The surface this binder covers, on a toprim domain-containing protein from Xanthomonas, is a largely helical stretch with a loop alongside. Hydrophobic side chains run through it, interspersed with arginines and an aspartate.

Target sequence: MRLWICEKRDQAKNIAPLLGNPKPGQGYIDTDDGRVTWARGHLLEQVAPPGYDKAWEAWNFDVLPMIPSTWKHQPTADKERELAVLLANIPKATEIVIATDCGAEGEAIARELLDHAGYRGAVRRLWYSALDAASLTKAIANLRPGESSEPLYWASQARSRADWLMGMNLSRAYTLRSRAAGG

Starting binder, a three-helix minibinder: MKLKFVKELKKLFKKLPYVGSEEEGERILRKILDVANKFIYEGPDDPLDEEEKKGVKAIFGIIEE

Co-folded model of the target and the binder:
């Protein structure tokens, strides 16, 4: 089965009719050319420090710098329904078309889900700039190899990991040093 | 001067959009951590002076952007 992963429902509603005979289901649209699903932005978030090591829960200098050995994600609150649909469908796919917004954030939304689900099959990328029928029809006819956009994912992950490392470690260090100063 | 580590971090963060592989990202993250460790290592026994407080706030500004 070909599985199309959109960033949001509006994209899916514009793409599915162009794939033939759209049939709505619970959180997806079936078509002649596979199943169209959607996220609702990021469905996963980075794990907070206690999720890596219980010792990182308490704020003390003994554990700084906190450096995850393997980065972990967890479900984002209030998006369990969308996530459950994606996780039920990704294992059924023989090919996944990433149809999220074209850019580093859209790439991350989809590829984080693939990594979380352990997907190792074929990947294609739908590259579009507008949701009109002519733009989408052209993009659908010219699907790109998944690897063509993979660098966007790594840029996104590097920024997200840098933000986590600096945010978590420096906020704790700043707070602890401020307490030591009595202020 | 403590503000030099903010300059170094800004340079490293500006490279992040151009990372093309996981390995390249890890290399840049290691450099970021090396710069930050100088600040952490000055440690719980030294109170923050006003310049250090400005430096920390500048770093949080980078993260928020």
């Amino acid at each position: 089965m070909r599985l199309w992963i959109c960033e949001k429902r509006d994209q899916a509603k514009n793409i599915a009719p162009l794939l033939g005979n759209p049939k709505p289901g619970q959180g997806y649209i079936d078509t002649d050319d596979g199943r169209v699903t959607w996220a609702r932005g990021h469905l996963l978030e980075q794990v907070a420090p206690p999720g890596y090591d219980k010792a990182w829960e308490a704020w003390n200098f003994d554990v700084l710098p906190m450096i995850p050995s393997t980065w972990k994600h967890q479900p984002t609150a209030d998006k369990e329904r969308e996530l459950a649909v994606l996780l039920a469908n990704i294992p059924k796919a023989t090919e996944i078309v990433i149809a999220t917004d074209c850019g580093a954030e859209g790439e991350a939304i989809a590829r984080e889900l693939l990594d979380h689900a352990g997907y190792r099959g074929a990947v294609r990328r739908l590259w579009y700039s507008a949701l009109d029928a002519a733009s989408l029809t052209k993009a659908i006819a010219n699907l790109r190899p998944g690897e063509s956009s993979e660098p966007l994912y790594w840029a996104s992950q590097a920024r997200s990991r840098a933000d986590w490392l600096m945010g978590m470690n420096l906020s704790r260090a700043y707070t602890l040093r401020s307490r030591a100063a009595g202020g | 001067m403590k503000l030099k580590f903010v300059k170094e971090l800004k340079k490293l963060f500006k490279k992040l959009p151009y990372v093309g592989s996981e390995e390249e990202g890890e290399r840049i993250l290691r450099k970021i951590l090396d710069v930050a460790n100088k600040f952490i290592y000055e440690g719980p026994d030294d109170p923050l002076d006003e310049e250090e407080k400005k430096g920390v706030k500048a770093i949080f500004g980078i993260i928020e952007e």

All structures and outcomes here are computed, not measured at the bench. Each mutant is compared with the parent, the best design so far, and its changes are carried forward only if it does better. Every change is in the binder.

## Position 63, leucine

What does I63L do to complex formation with the target?

Prediction: Complex formation is disfavoured.

In helix 3, leucine rests against the target's Asp163 and Met166 just as isoleucine does, while the binder's distant Pro44 leaves target Phe61. The local contacts do not explain the loss, though the position of the side chain's branch may matter.

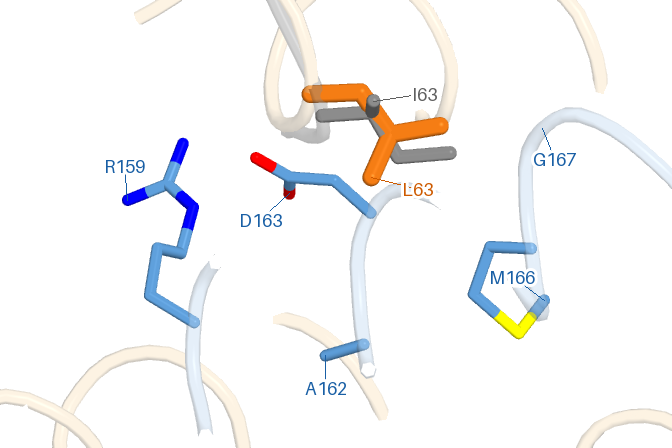
I63L near target Asp163 and Met166, with the old side chain gray, the new one orange and target residues blue. Dashes in these pictures mark polar contacts in a single prediction; the text counts only contacts that most of the models share.

## Position 60

Which way does affinity for the target move with F60Y?

Prediction: Sharply downward.

The binder's Phe60, in helix 3, lies against target Leu170 and Ser171, whereas tyrosine only grazes Leu170. Binder Phe39 also loses its hold on target Arg177. The added hydroxyl probably finds neither room nor a partner here.

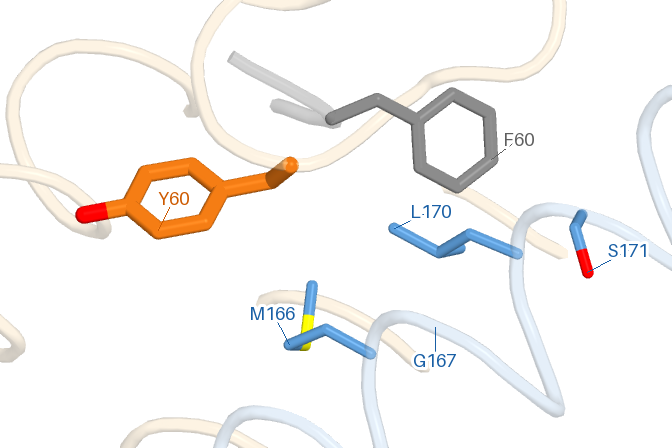
F60Y near target Leu170 and Ser171.

## Positions 33 and 39

Do L33A and F39A together leave the target bound more firmly than the parent does?

Prediction: No, about as firmly.

Both shorten side chains in helix 2. Position 33 keeps target Ile67 but loses Leu165. Position 39 stops packing against target Leu170 and Arg177, retaining its backbone hydrogen bond to the arginine. The binder shifts and makes new backbone bonds to target Tyr174 and Arg177, which may compensate. The parent stays.

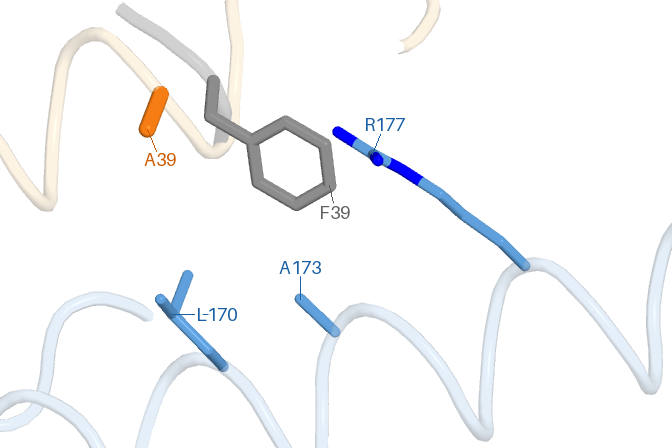
F39A near target Leu170, Ala173 and Arg177.

## Position 9

Is L9R a gain-of-affinity substitution?

Prediction: No, it greatly reduces affinity.

Arginine still reaches from helix 1 to target Met166, but brings a charge to a contact that leucine keeps hydrophobic. Burying that charge is probably costly. Elsewhere, binder Ala36 leaves Met166, and the salt bridge from binder Glu22 to target Arg161 disappears.

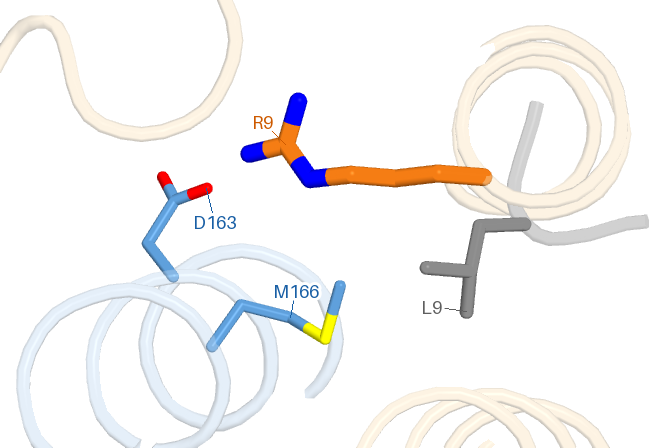
L9R near target Asp163 and Met166.

## Positions 19 and 43

How do V19Y and G43L together affect complex formation?

Prediction: It is strongly disfavoured.

In the parent's loops, Val19 nestles against target Trp154, Ala155 and Ala158, and Gly43 bonds through its backbone to target Arg177. The mutant cannot be placed reliably on the target, so its contacts are unknown. Either larger side chain could be responsible.

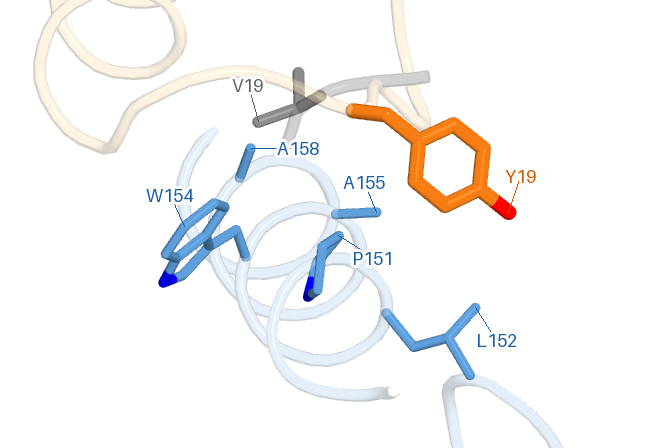
V19Y near target Trp154, Ala155 and Ala158.

## Positions 13 and 52

Where does affinity go with F13Y and E52D?

Prediction: Upward.

In helix 1, Tyr13 keeps phenylalanine's packing against target Arg159 and Ala162 but gives up Met166. It adds hydrogen bonds to target Asp163 and to the backbone of Ala162 and Asp163. In helix 3, the shorter Asp52 preserves the salt bridge to target Arg177. The new bonds are an appealing explanation, but neither change is tested alone. This mutant becomes the parent.

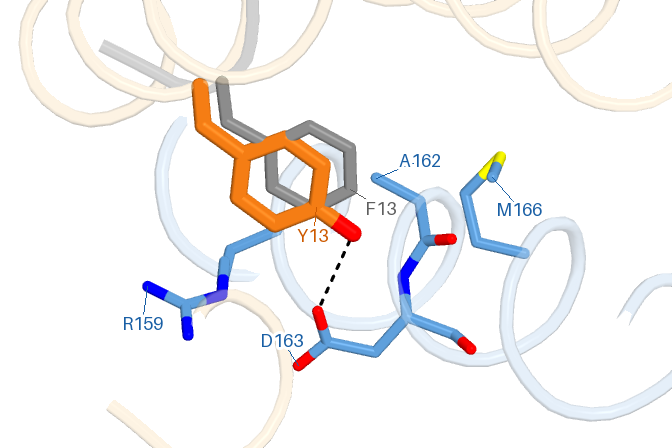
F13Y near target Arg159, Ala162, Asp163 and Met166.

## Position 43

Is the target held more firmly with G43P?

Prediction: No, less firmly.

In this parent, the loop's Gly43 only brushes target Phe61 and Arg177, and proline makes no lasting contact. Binder Phe39 also leaves target Ala173. With so little direct contact at stake, the loop may need the backbone freedom of glycine.

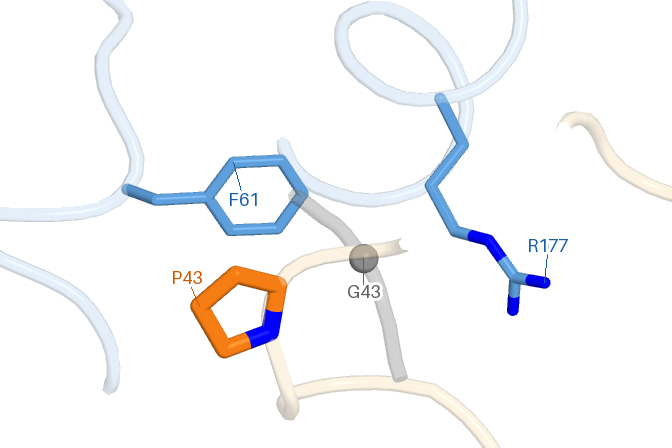
G43P near target Phe61 and Arg177.

## Position 13

Does Y13H count as a gain in affinity?

Prediction: No, affinity falls.

Histidine hydrogen-bonds to target Arg159 and Asp163 and packs against Arg159 and Met166. However, it loses tyrosine's packing on target Ala162 and its bonds to the target backbone. A polar ring alone seems insufficient, and the reach of tyrosine's hydroxyl probably matters.

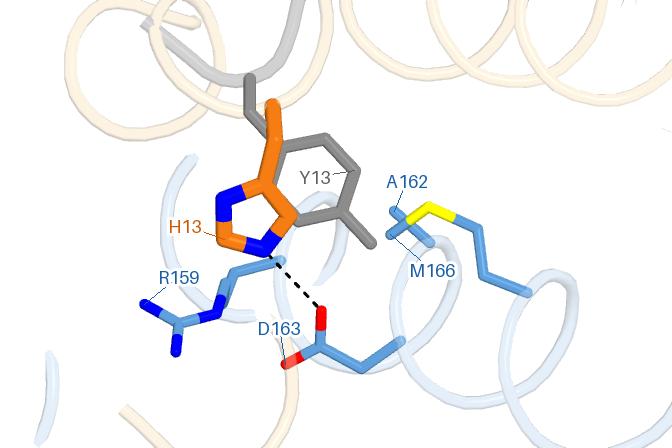
Y13H near target Arg159, Ala162, Asp163 and Met166.

## Position 36

What effect does A36V have on complex formation?

Prediction: Essentially none.

Alanine and valine both touch target Met166 from helix 2, so the added bulk finds no new partner. Some packing is gained elsewhere, while binder Ile63 loses its backbone bond to target Arg159. Ala36 stays.

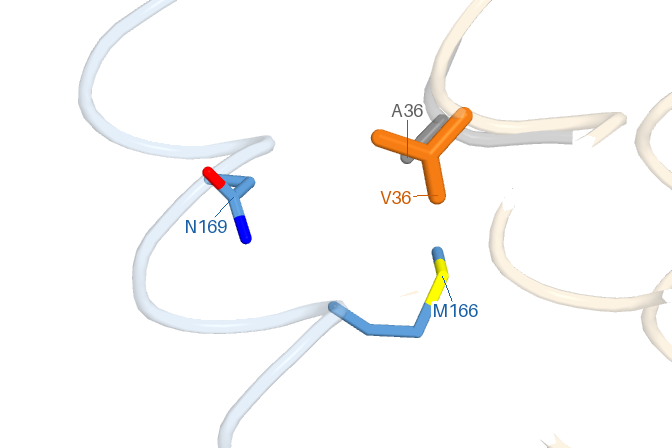
A36V near target Met166 and Asn169.

## Position 39

In which direction does F39V move affinity?

Prediction: Downward.

In this parent, the ring of Phe39 spans target Leu170, Ala173, Tyr174 and Arg177, while valine reaches only Leu170. Lost packing is a plausible cause, but size cannot be the whole story, since alanine is tolerated here alongside L33A in the earlier parent. That mutant shifts its pose, and valine's branched shape also suits a helix less well.

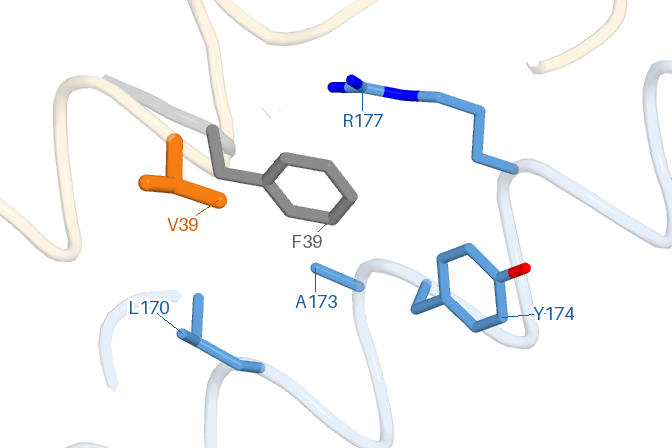
F39V near target Leu170, Ala173, Tyr174 and Arg177.

## Position 62

Does I62W give a firmer grip on the target?

Prediction: No, a looser one.

Ile62, late in helix 3, meets the target through a backbone hydrogen bond to Arg159. Tryptophan loses it and makes no stable contact of its own. Binder Ile59 also leaves target Leu170, suggesting that the bulky ring disturbs how the helix sits.

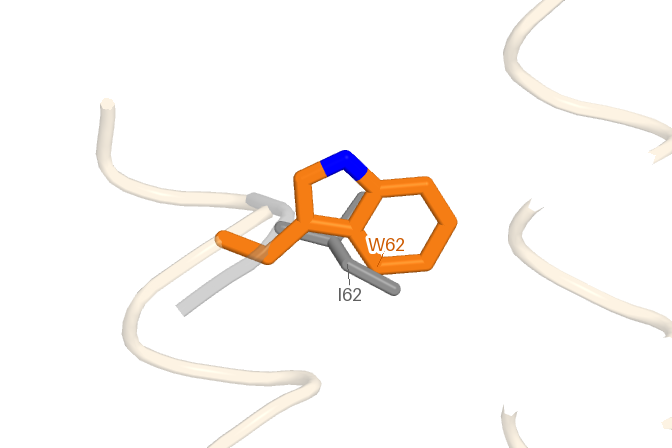
I62W, with no target residue close enough to be drawn.

## Position 33

Is L33R an affinity-raising change?

Prediction: No, affinity is about the same.

Leucine touches target Ile67 in this parent, and arginine touches both Ile67 and Leu165. Its long stem can plausibly stand in for leucine while the charge points toward water. Together with the earlier alanine, this suggests a forgiving position. Leu33 stays.

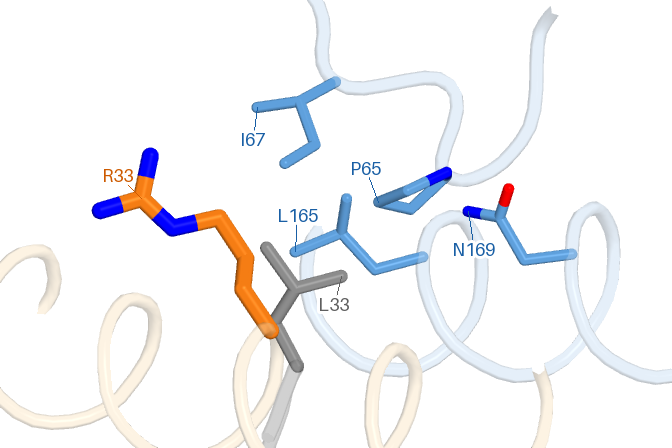
L33R near target Ile67 and Leu165.

## Position 63, valine

How does complex formation respond to I63V?

Prediction: It is disfavoured.

Valine still packs against target Asp163 and Met166, but the backbone bond to target Arg159 is gone. A36V loses that bond without penalty, so it is an incomplete explanation. Since leucine also falls short, the site may favour both the length and the branching of isoleucine.

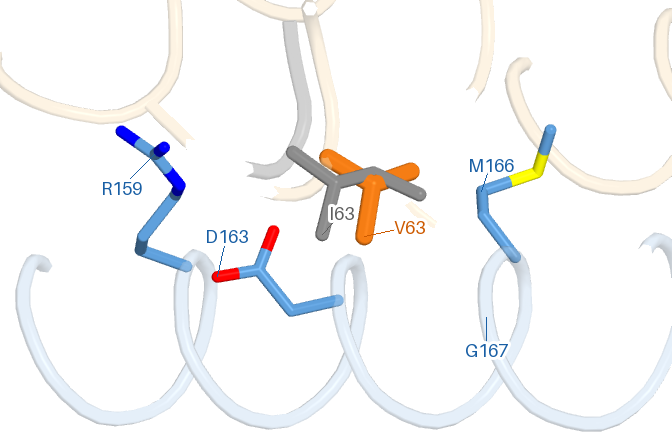
I63V near target Arg159, Asp163 and Met166.

## Position 22

Which way does E22N take affinity?

Prediction: Steeply downward.

Early in helix 2, Glu22 packs against target Trp154 and forms a salt bridge with target Arg161. The shorter, neutral asparagine keeps only the packing, and binder Val19 slips off target Ala158. Losing the charge probably contributes, although the L33A and F39A mutant lacks this bridge at no net cost.

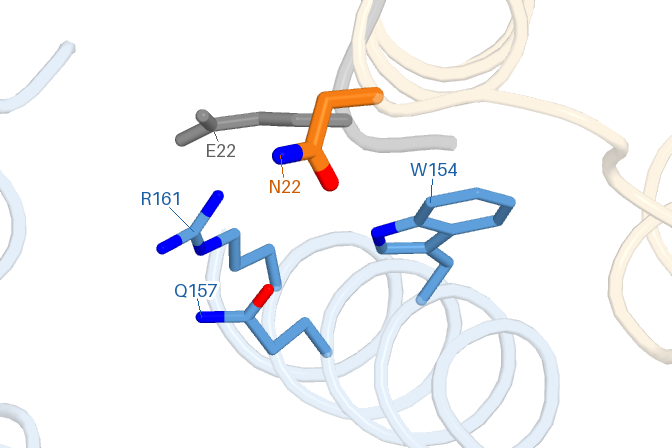
E22N near target Trp154, Gln157 and Arg161.

## Position 44

Does P44K leave the target more firmly bound?

Prediction: Yes, more firmly.

Pro44 hardly reaches target Phe61. Lysine packs against that ring and makes a backbone hydrogen bond to target Arg177. Binder Met1 also takes over from Phe39 against target Ala173 and Tyr174. No salt bridge to the lysine appears, so the gain may come from its hydrocarbon stem and a loop freed from proline's constraint. This mutant becomes the parent.

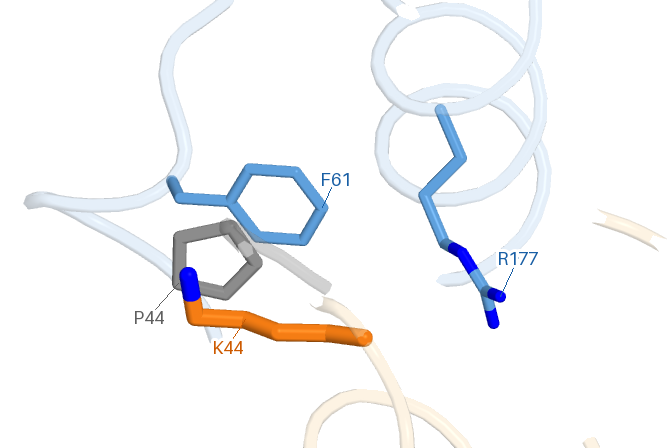
P44K near target Phe61 and Arg177, with the old binder laid onto the new pose.

## Position 56

Is there affinity to be gained from V56I?

Prediction: No, it is essentially unchanged.

Both residues lean on target Tyr174 from helix 3, and the extra carbon reaches nothing new. Binder Ile40 gains target Pro65, while binder Met1 loses target Ala173 and Tyr174. Val56 stays.

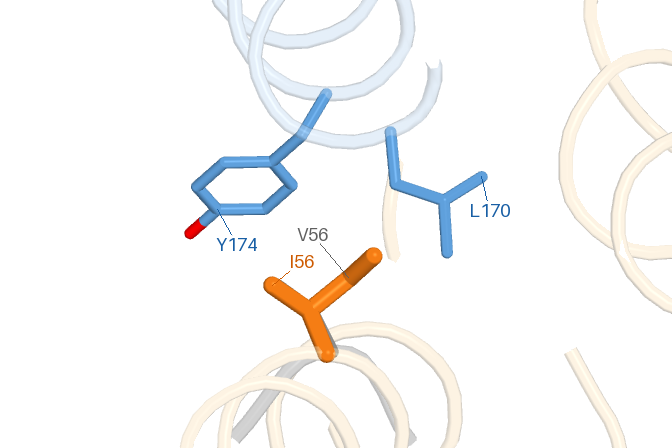
V56I near target Leu170 and Tyr174.

## Positions 19 and 36

What happens to complex formation with V19F and A36Y?

Prediction: It is heavily disfavoured.

Phe19 abandons valine's site against target Trp154, Ala155 and Ala158 for Pro151 and Leu152. Tyr36 spreads beyond target Met166 to Pro65, Asn169 and Leu170, while binder Tyr13 loses its bond to the backbone of target Asp163. Either ring may wedge the binder out of place, so broader contact need not mean a better fit.

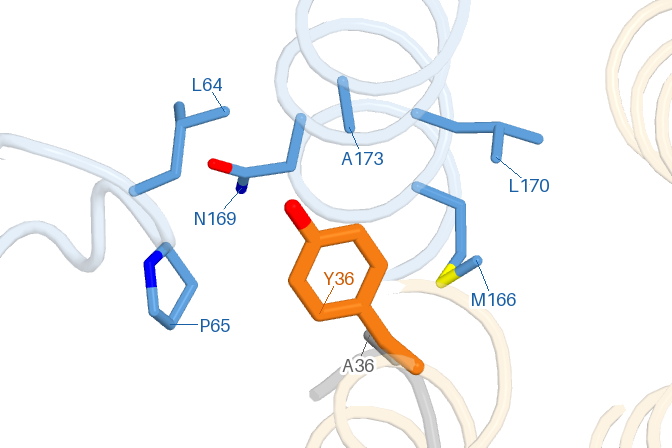
A36Y near target Pro65, Met166, Asn169 and Leu170.

## Positions 15 and 36

Where do K15L and A36L together move affinity?

Prediction: Nowhere; it stays about level.

Neither lysine nor leucine at position 15, in helix 1, engages the target consistently. Leu36 keeps target Met166 and adds Asn169, while binder Ile40 loses target Leu170. Position 36 appears to accept a moderate aliphatic side chain without benefit. Neither change is kept.

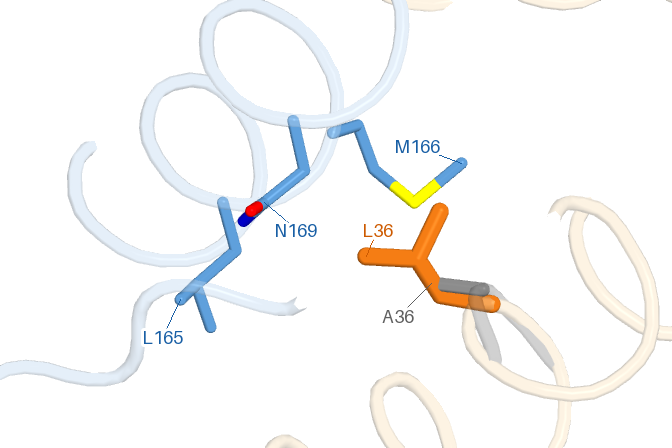
A36L near target Leu165, Met166 and Asn169.

## What the target asks of a binder

The best design carries F13Y, P44K and E52D. It is predicted to bind far better than the start, with a confidently modelled interface.

Final sequence: MKLKFVKELKKLYKKLPYVGSEEEGERILRKILDVANKFIYEGKDDPLDEEDKKGVKAIFGIIEE

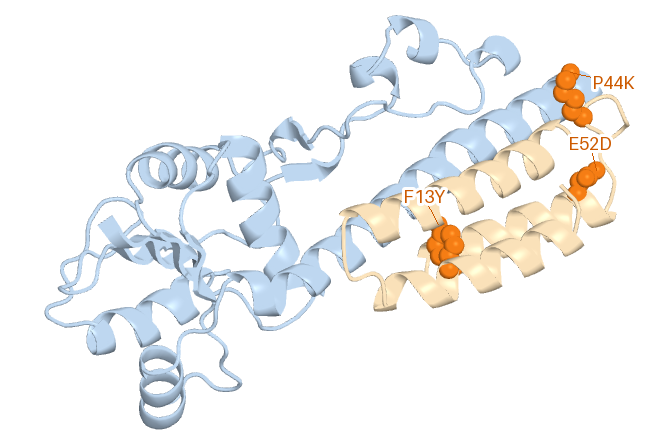
The whole final complex, with the target pale blue, the binder pale orange and the side chains that differ from the start as orange spheres.

The predictions favour a closely fitted hydrophobic centre, with binder Leu9 and Ile63 against target Met166, and binder Phe60 against target Leu170 and Ser171. Beside it, they favour a tyrosine at position 13 that can bond to target Asp163 and the nearby backbone.

Toward the ends of the site, they favour acidic side chains: Asp52 pairs with target Arg177, and Glu22 lies against target Trp154, though its bridge to Arg161 is absent from the final model. The loop does best with Gly43 and Lys44, whose backbones meet target Arg177 while the lysine packs on target Phe61. Phe39 is preferred to valine, and positions 33, 36 and 56 allow some variation without predicted gain.

The changes to avoid are a charge at 9, a hydroxyl at 60, histidine at 13, asparagine at 22, proline at 43, tryptophan at 62, and leucine or valine at 63. Aromatic rings at 19 and 36 are also suspect, though they are tested only alongside other changes.